How can an antibody grip a helix whose exposed face is largely alanine? Methyl groups offer no hydrogen bonds and little to wrap around, so a binder must fit closely against them while accommodating the amides and larger hydrophobic side chains nearby. This was the problem posed by a site on an alpha/beta hydrolase from Cyanophyceae. All complexes described here were modeled, and their binding outcomes were predicted rather than measured.

Target sequence: MSQNLSDGERSRLGRVNLDAFFSHLNFLVDNPEAIETIPDNSTVVYQGTGDLWVDAQNANLAAQAIVNGENVHLLYLSDFP

Starting antibody Fv: VH: EVQLVESGGGLVQPGGSLRLSCAASGFTFSSYYMHWVRQAPGKGLEWVARINPSNGNTRYADSVKGRFTISADTSKNTAYLQMNSLRAEDTAVYYCSRLNIGNVTAFDVWGQGTLVTVSS VL: DIQMTQSPSSLSASVGDRVTITCRASQDILFVLAWYQQKPGKAPKLLIYSAFILQSGVPSRFSGSRSGTDFTLTISSLQPEDFATYYCQQLFYEPSTFGQGTKVEIK

Predicted starting complex, target first:
Amino acid sequence: MSQNLSDGERSRLGRVNLDAFFSHLNFLVDNPEAIETIPDNSTVVYQGTGDLWVDAQNANLAAQAIVNGENVHLLYLSDFP
Amino acid sequence: EVQLVESGGGLVQPGGSLRLSCAASGFTFSSYYMHWVRQAPGKGLEWVARINPSNGNTRYADSVKGRFTISADTSKNTAYLQMNSLRAEDTAVYYCSRLNIGNVTAFDVWGQGTLVTVSS
Amino acid sequence: DIQMTQSPSSLSASVGDRVTITCRASQDILFVLAWYQQKPGKAPKLLIYSAFILQSGVPSRFSGSRSGTDFTLTISSLQPEDFATYYCQQLFYEPSTFGQGTKVEIK
């Protein structure tokens, strides 16, 4: 069905989220106290990645996690200077 | 071809029971939540229940909790809706639909619907 | 529960018109919103998922957009086969909820 991700789409999703993770990590290096705002045992989901399609896919991942009873923490990359 | 086919609708008296079936084909059944959505004559869509066939976990709308039971038989690729203590307000076309467990996006495939009429 | 407030409830339009239908979610649902088309006597048909992604096989005159909790379905040039009722649905929180529907009629 058209909702399955192609190899190119999986690669795009992975690359953009990895870049988001490293941006977050770089922010934490300079702002170590910010880690205290991330709840223990939470699934971190990025928003504001600069790629609207990735933001939509991440929102779907957040919805899936919520349905499965997980704690979801949304991180907006636009909140990092 | 991905297909969902509902059956089991009919006329039933208030307080009666009816069992609906949703036969699935053309996809990996255990990879999808199975949902029931109903539509009263001339009205909008109302979500009713869903099941994860891989683990049996269920959810129900408040309007049907305690009266309806959703189930699935993965060996038959079929979901069921057991409806007990039926009321006039349960009169509707009942659709089944699917939602990818790994990608919560939308109900991409719907059955044709089966009519349930609850009337004296 | 998330309320989906859909507007208008009905509209009349001519072939070739630009048609806009809106849904507002009572809480943030990110992009997890679908649009469906339903013709009399038929099951709903998925048009758009994730607020703006067009389902395979759906004509490009259909588009979706999001501004915060406000979502819009646009038909850029209405065709005779587009006379139907349209529903939005949020899938971010359970229970999943639908808008009340918008009936699009020929003028």

Residues were numbered sequentially along each chain, not by an antibody convention, with the binder's marked heavy or light. Each candidate was made from the parent sequence, the best design up to that point, and compared with it.

## Candidate 1

The light chain received D to T at position 28 and F to L at position 92. Light D28 had grazed target Y76, while light F92 had covered target A62, A63 and I66. The calculation strongly disfavored the pair, and no reliable binding arrangement emerged. Leucine may have fitted the helix poorly, but its effect could not be separated from that of losing the aspartate.

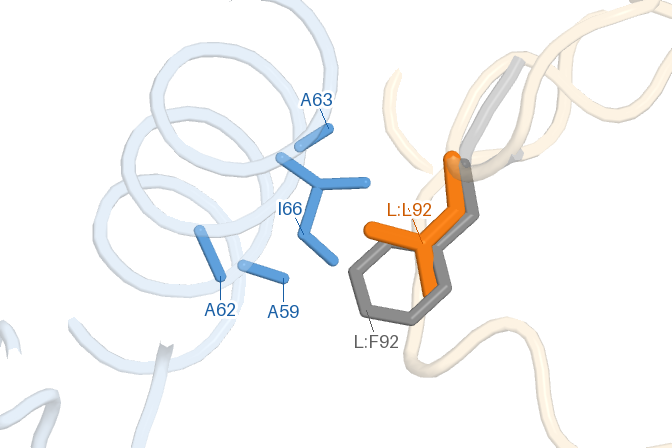
Light F to L at position 92, overlaid on the parent's pose near target A62, A63 and I66, with the old side chain gray, the new one orange and target residues blue. Throughout, dashed lines are the polar contacts of just the one model drawn; a bond that most other predictions lack is treated as absent in the text.

## Candidate 2

The mutations were heavy T to I at position 105, light L to I at position 30 and light E to S at position 94. The original residues had rested, respectively, on target N60, on A59 and L74, and on V67. The combination was computed to be highly unfavorable, and its placement was uncertain. One possible cost was setting nonpolar isoleucine beside the amide of target N60.

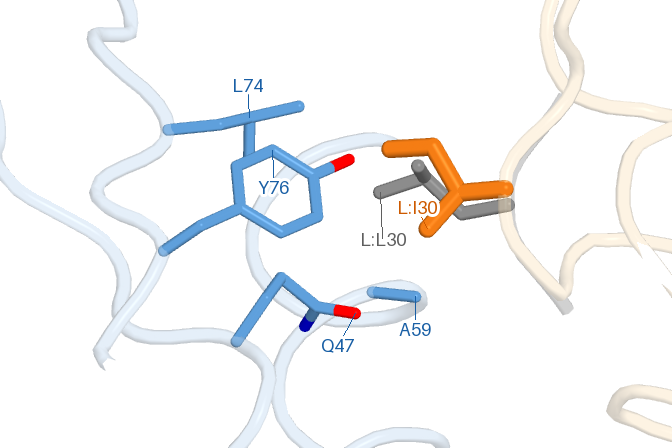
Light L to I at position 30, with target Q47, A59, L74 and Y76.

## Candidate 3

Heavy I to T at position 101 and G to R at position 102 accompanied light S to R at position 50. Both heavy residues had skimmed target Q64, and light S50 had hydrogen-bonded to target N60. This candidate was sharply disfavored by the calculation. Its contacts could not be trusted, but two long, charged arginines plausibly crowded spaces that had held glycine and serine.

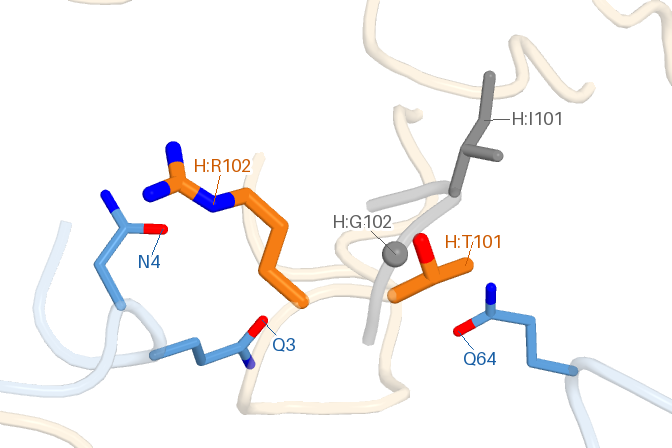
Heavy I to T at position 101 and G to R at position 102, overlaid on the parent's pose near target Q3, N4 and Q64.

## Candidate 4

Heavy D to T at position 108 was combined with light L to W at position 91 and E to F at position 94. Heavy D108 and light L91 had just reached target Q3 and A63, respectively, while light E94 had leaned on target V67. The result was computed to be very unfavorable, without a dependable complex. The new rings may have needed more room than the loop allowed.

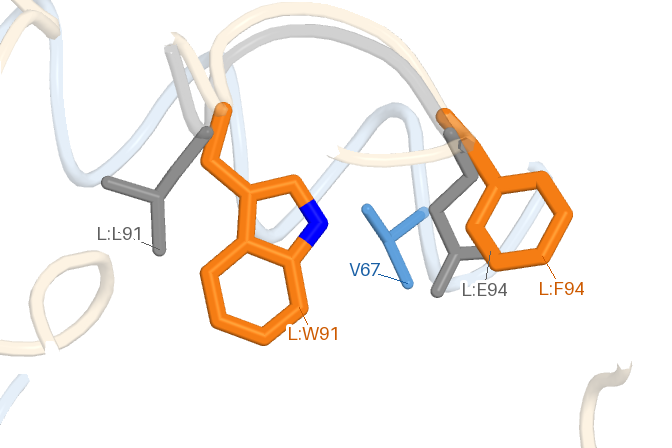
Light L to W at position 91 and E to F at position 94, with target V67.

## Candidate 5

This candidate carried heavy G to S at position 102 and light V to L at position 32. The glycine had brushed target Q64, and the valine had sat against target A59 and A63. The calculation disfavored it by a wide margin and left its position unresolved. Both mutations added bulk, suggesting little spare room at one or both sites.

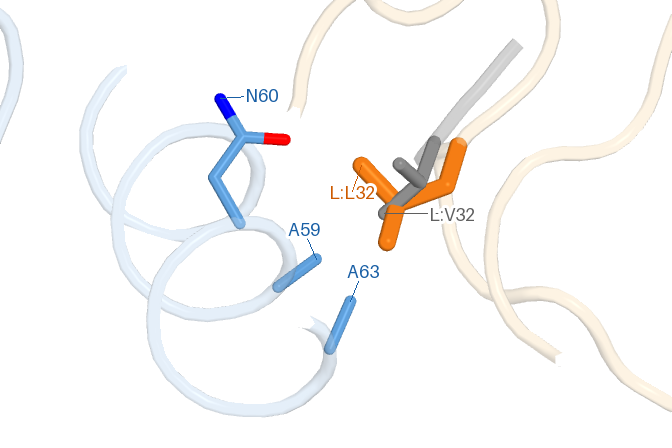
Light V to L at position 32, with target A59, N60 and A63.

## Candidate 6

Heavy Y to L at position 32 came with light F to D at position 52. The tyrosine had scarcely met target M1, whereas the phenylalanine had lain on target L52 and A56. The pair was computed to be strongly unfavorable. No credible arrangement was found, though a carboxylate would probably pay a price for shedding water against that nonpolar patch.

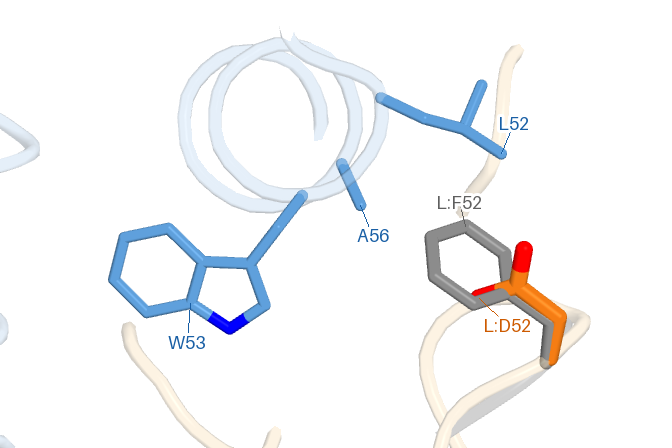
Light F to D at position 52, overlaid on the parent's pose near target L52, W53 and A56.

## Candidate 7

Heavy Y to M at position 33 and D to E at position 108 joined light S to V at position 50. Heavy Y33 had contacted target V67 and hydrogen-bonded to N68, heavy D108 had grazed target Q3, and light S50 had hydrogen-bonded to target N60. The calculation heavily disfavored this set, leaving its contacts unknown. Removing both hydrogen-bonding hydroxyls may have contributed.

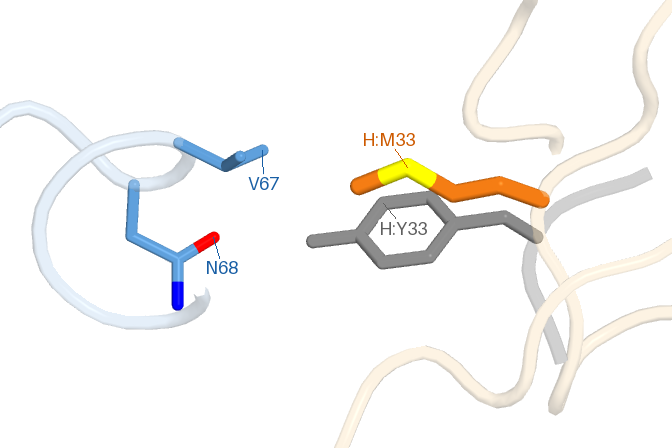
Heavy Y to M at position 33, with target V67 and N68.

## Candidate 8

The light chain took F to A at position 52 and F to L at position 92. The first ring had covered target L52 and A56, and the second target A62, A63 and I66. These mutations were computed to be very unfavorable, and the antibody could not be placed reliably. Shrinking both side chains probably removed too much nonpolar surface from the two ends of the helix.

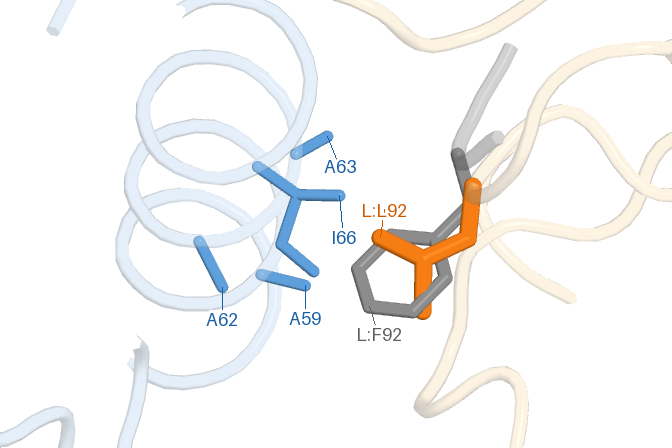
Light F to L at position 92, with target A59, A62, A63 and I66.

## Candidate 9

The parent sequence, still the starting design, received heavy T to Q at position 105 and light E to D at position 94. The threonine had rested on target N60, and the glutamate on target V67. The calculation favored this candidate, which became the parent sequence.

Heavy Q105 reached both target N60 and A63, while the shorter light D94 made no lasting contact. Light L30 gained contact with target Q47, and light Y93 lost target I66. Glutamine's longer reach may have helped, as may withdrawing a charge from nonpolar target V67, but neither mutation was tested alone.

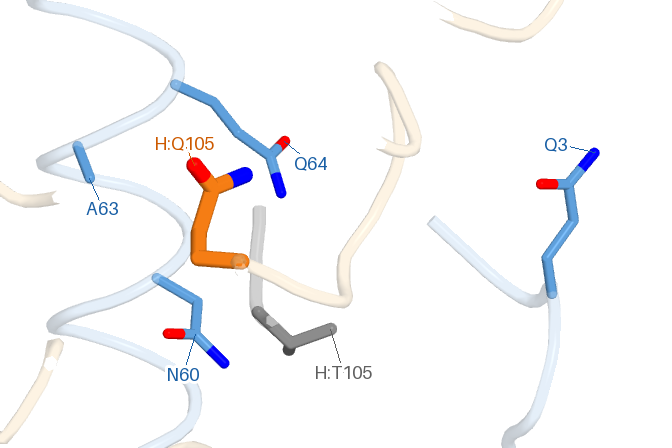
Heavy T to Q at position 105, with target Q3, N60, A63 and Q64.

## Candidate 10

The heavy chain received N to D at position 100, I to L at position 101 and Q to T at position 105. Heavy N100 and I101 had skimmed target Q3 and Q64, respectively, and heavy Q105 had spanned target N60 and A63. The calculation neither favored nor disfavored the set, so the parent sequence stayed. Heavy D100 hydrogen-bonded to the backbone of target S2, while heavy L101 and T105 only brushed target Q64 and N60. The new bond may have offset the lost packing.

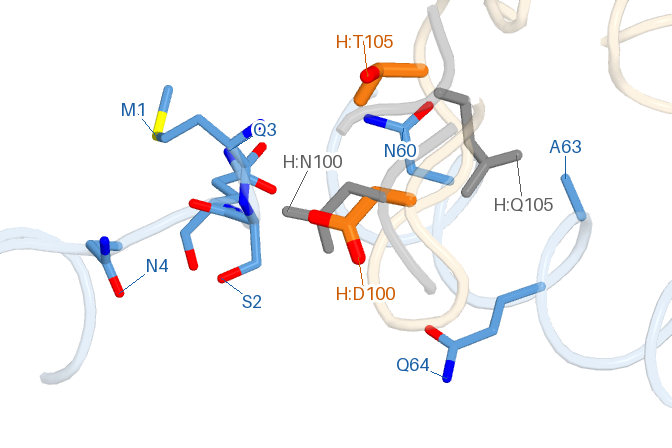
Heavy N to D at position 100 and Q to T at position 105, with target S2, Q3, N60 and A63.

## Candidate 11

Heavy I to L at position 101 and Q to T at position 105 were tried as a pair, altering the residues that had grazed target Q64 and covered target N60 and A63. The pair was computed to be roughly neutral and was not kept. Heavy L101 settled against target Q64, heavy T105 packed against and hydrogen-bonded to target N60, and heavy N103 met target L5. These gains perhaps balanced the lost contact with target A63.

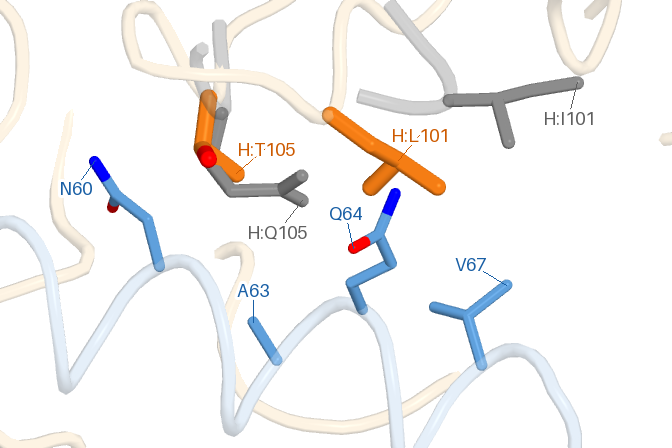
Heavy I to L at position 101 and Q to T at position 105, with target N60, A63 and Q64.

## Candidate 12

Heavy I to L at position 101 was paired with light F to I at position 52. The heavy isoleucine had brushed target Q64, and the light phenylalanine had covered target L52 and A56. The calculation strongly disfavored this candidate. Yet light I52 kept the same partners, and heavy L101 formed a backbone hydrogen bond with target Q64. The contacts did not explain the result.

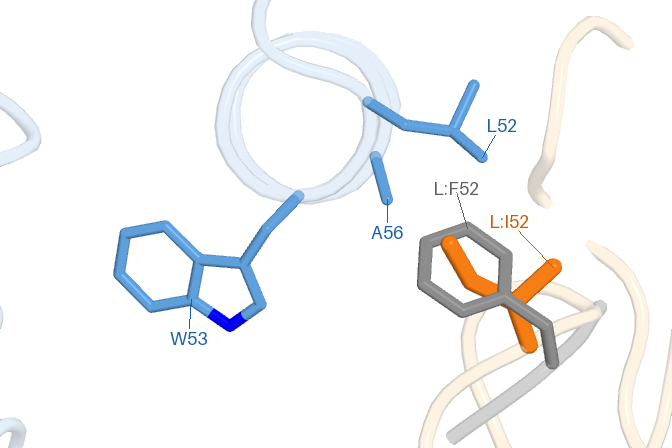
Light F to I at position 52, with target L52, W53 and A56.

## Candidate 13

Heavy N to D at position 100 and Q to T at position 105 accompanied light F to I at position 52. The asparagine had grazed target Q3, the glutamine had spanned target N60 and A63, and the phenylalanine had covered target L52 and A56. This combination was computed to be favorable and became the parent sequence.

Heavy D100 and light I52 kept their predecessors' partners, and heavy T105 rested on target N60. Heavy G102 and V104 gained backbone hydrogen bonds to target N60, while light S50 lost its bond there. Light L30 and F31 also let go of target Q47 and L52, respectively. Better seating of the heavy loop around the asparagine may have supplied the benefit. Given candidate 12, the effect of light I52 could not be judged apart from the accompanying mutations.

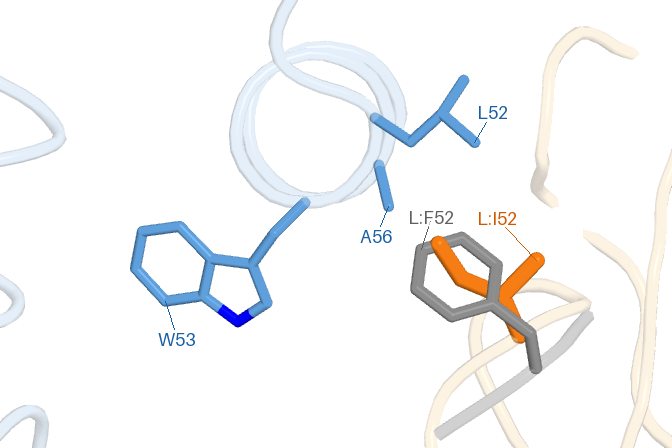
Light F to I at position 52, beside target L52, W53 and A56.

## Candidate 14

Heavy D to T at position 100 and V to L at position 104 joined light D to V at position 28. Heavy D100 had skimmed target Q3, and light D28 had hydrogen-bonded to target Y76. Heavy V104 had packed against target A63 and Q64 while making its backbone bond to N60. The calculation sharply disfavored the set and gave no trustworthy complex. Leucine may have displaced the heavy loop, and valine could not replace aspartate's side-chain hydrogen bonding.

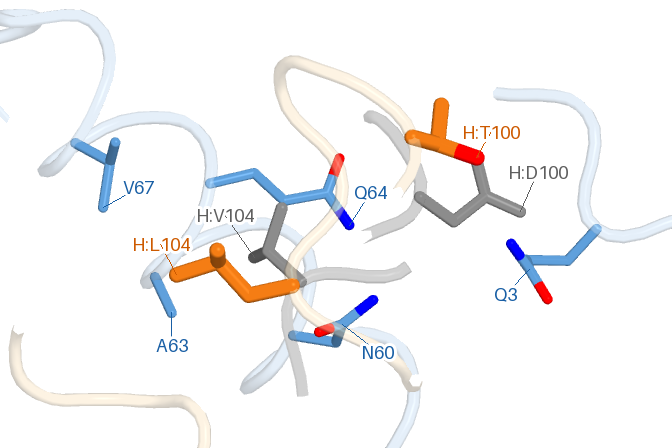
Heavy D to T at position 100 and V to L at position 104, with target Q3, N60, A63 and Q64.

## Candidate 15

The mutations were heavy D to Q at position 100, light F to I at position 31 and light S to E at position 50. Light F31 had stretched across target D55, A56 and A59, while heavy D100 and light S50 had just reached target Q3 and A56. The outcome was computed to be highly unfavorable, with uncertain geometry. Losing a flat ring and introducing a charge near an alanine were both plausible costs.

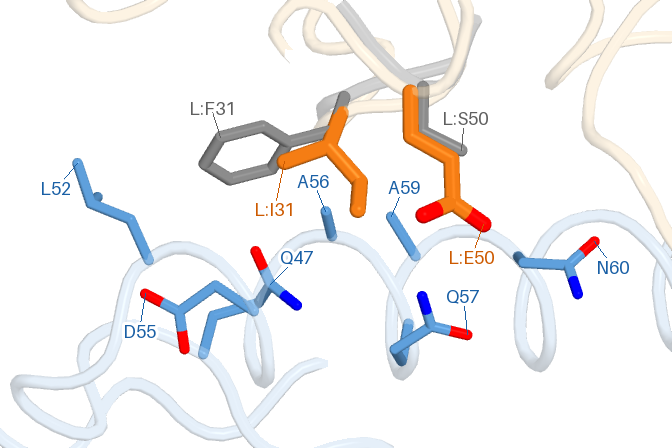
Light F to I at position 31 and S to E at position 50, overlaid on the parent's pose near target D55, A56, A59 and N60.

## Candidate 16

The light chain received D to S at position 28, S to H at position 50 and F to Y at position 92. The aspartate had hydrogen-bonded to target Y76, the serine had grazed target A56, and the phenylalanine had covered target A62, A63 and I66. This candidate was heavily disfavored by the calculation, and its contacts remained unresolved. Histidine's bulk or a buried tyrosine hydroxyl may have spoiled the fit.

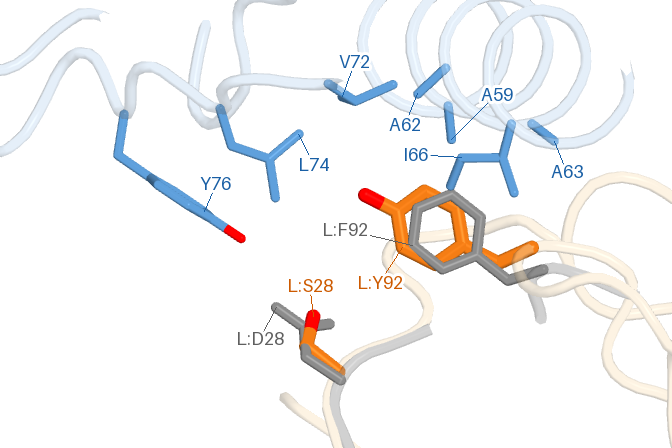
Light D to S at position 28 and F to Y at position 92, overlaid on the parent's pose near target A62, A63, I66 and Y76.

## Candidate 17

The light chain took L to S at position 30 and F to I at position 92. The leucine had contacted target A59 and L74, and the phenylalanine target A62, A63 and I66. The calculation showed no clear preference, and the parent sequence was retained. Light I92 still met target A63 and I66, while light S30 and R66 hydrogen-bonded to target Q47 and Y76, respectively. Polar contacts at the rim apparently compensated for reduced packing.

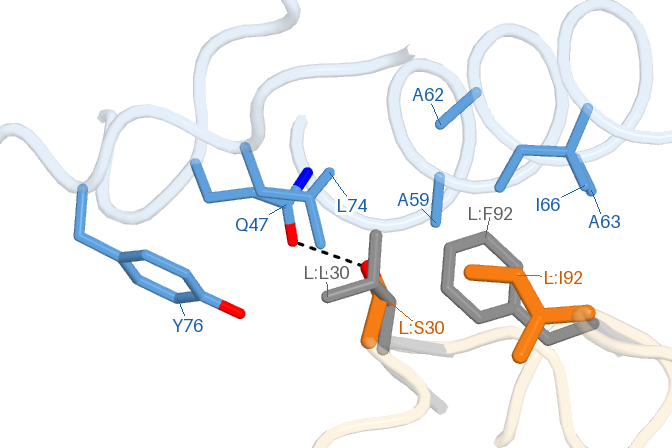
Light L to S at position 30 and F to I at position 92, with target Q47, A59, A63, I66 and L74.

## What the predictions favored

Candidate 13 was the best overall: VH: EVQLVESGGGLVQPGGSLRLSCAASGFTFSSYYMHWVRQAPGKGLEWVARINPSNGNTRYADSVKGRFTISADTSKNTAYLQMNSLRAEDTAVYYCSRLDIGNVTAFDVWGQGTLVTVSS VL: DIQMTQSPSSLSASVGDRVTITCRASQDILFVLAWYQQKPGKAPKLLIYSAIILQSGVPSRFSGSRSGTDFTLTISSLQPEDFATYYCQQLFYDPSTFGQGTKVEIK

It retained heavy N to D at position 100, light F to I at position 52 and light E to D at position 94, with heavy position 105 back at threonine. The calculation strongly favored it over the start, although confidence in its modeled interface was only moderate.

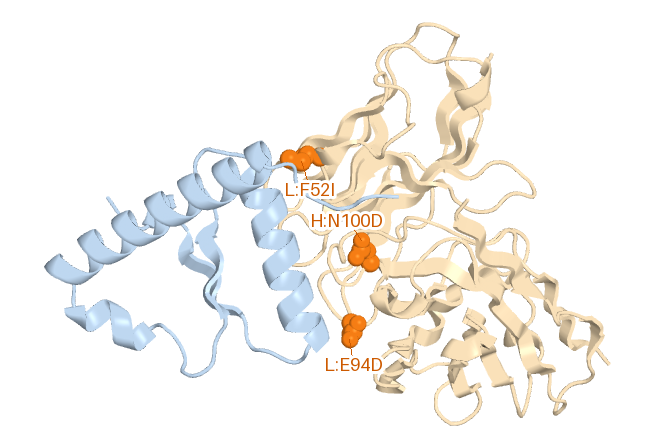
The whole final complex, with the target pale blue, the binder pale orange and side chains that differ from the start as orange spheres.

The predictions favored close nonpolar cover along the target helix. Light F31 and V32 lay over the region of target A56, A59 and A63, light I52 and I53 met target L52 and W53, and light F92 and heavy Y33 reached target I66 and V67. Light positions 52 and 92 suited hydrophobic side chains, with isoleucine replacing phenylalanine in certain combinations. The rim appeared more adaptable, accepting leucine or, alongside light I92, serine at light position 30.

For the target's polar groups, the favored design offered backbone hydrogen bonds from compact heavy G102 and V104 to target N60, and from heavy G102 to target Q64. It kept a neutral polar residue at heavy position 105 and paired light D28 with target Y76. The predictions disfavored combinations that enlarged light positions 32, 50 or 91 or heavy positions 102 or 104, put a charge at light position 52, or removed the rings of light F31 or heavy Y33. Because every candidate carried several mutations, these preferences at individual positions remained inferences.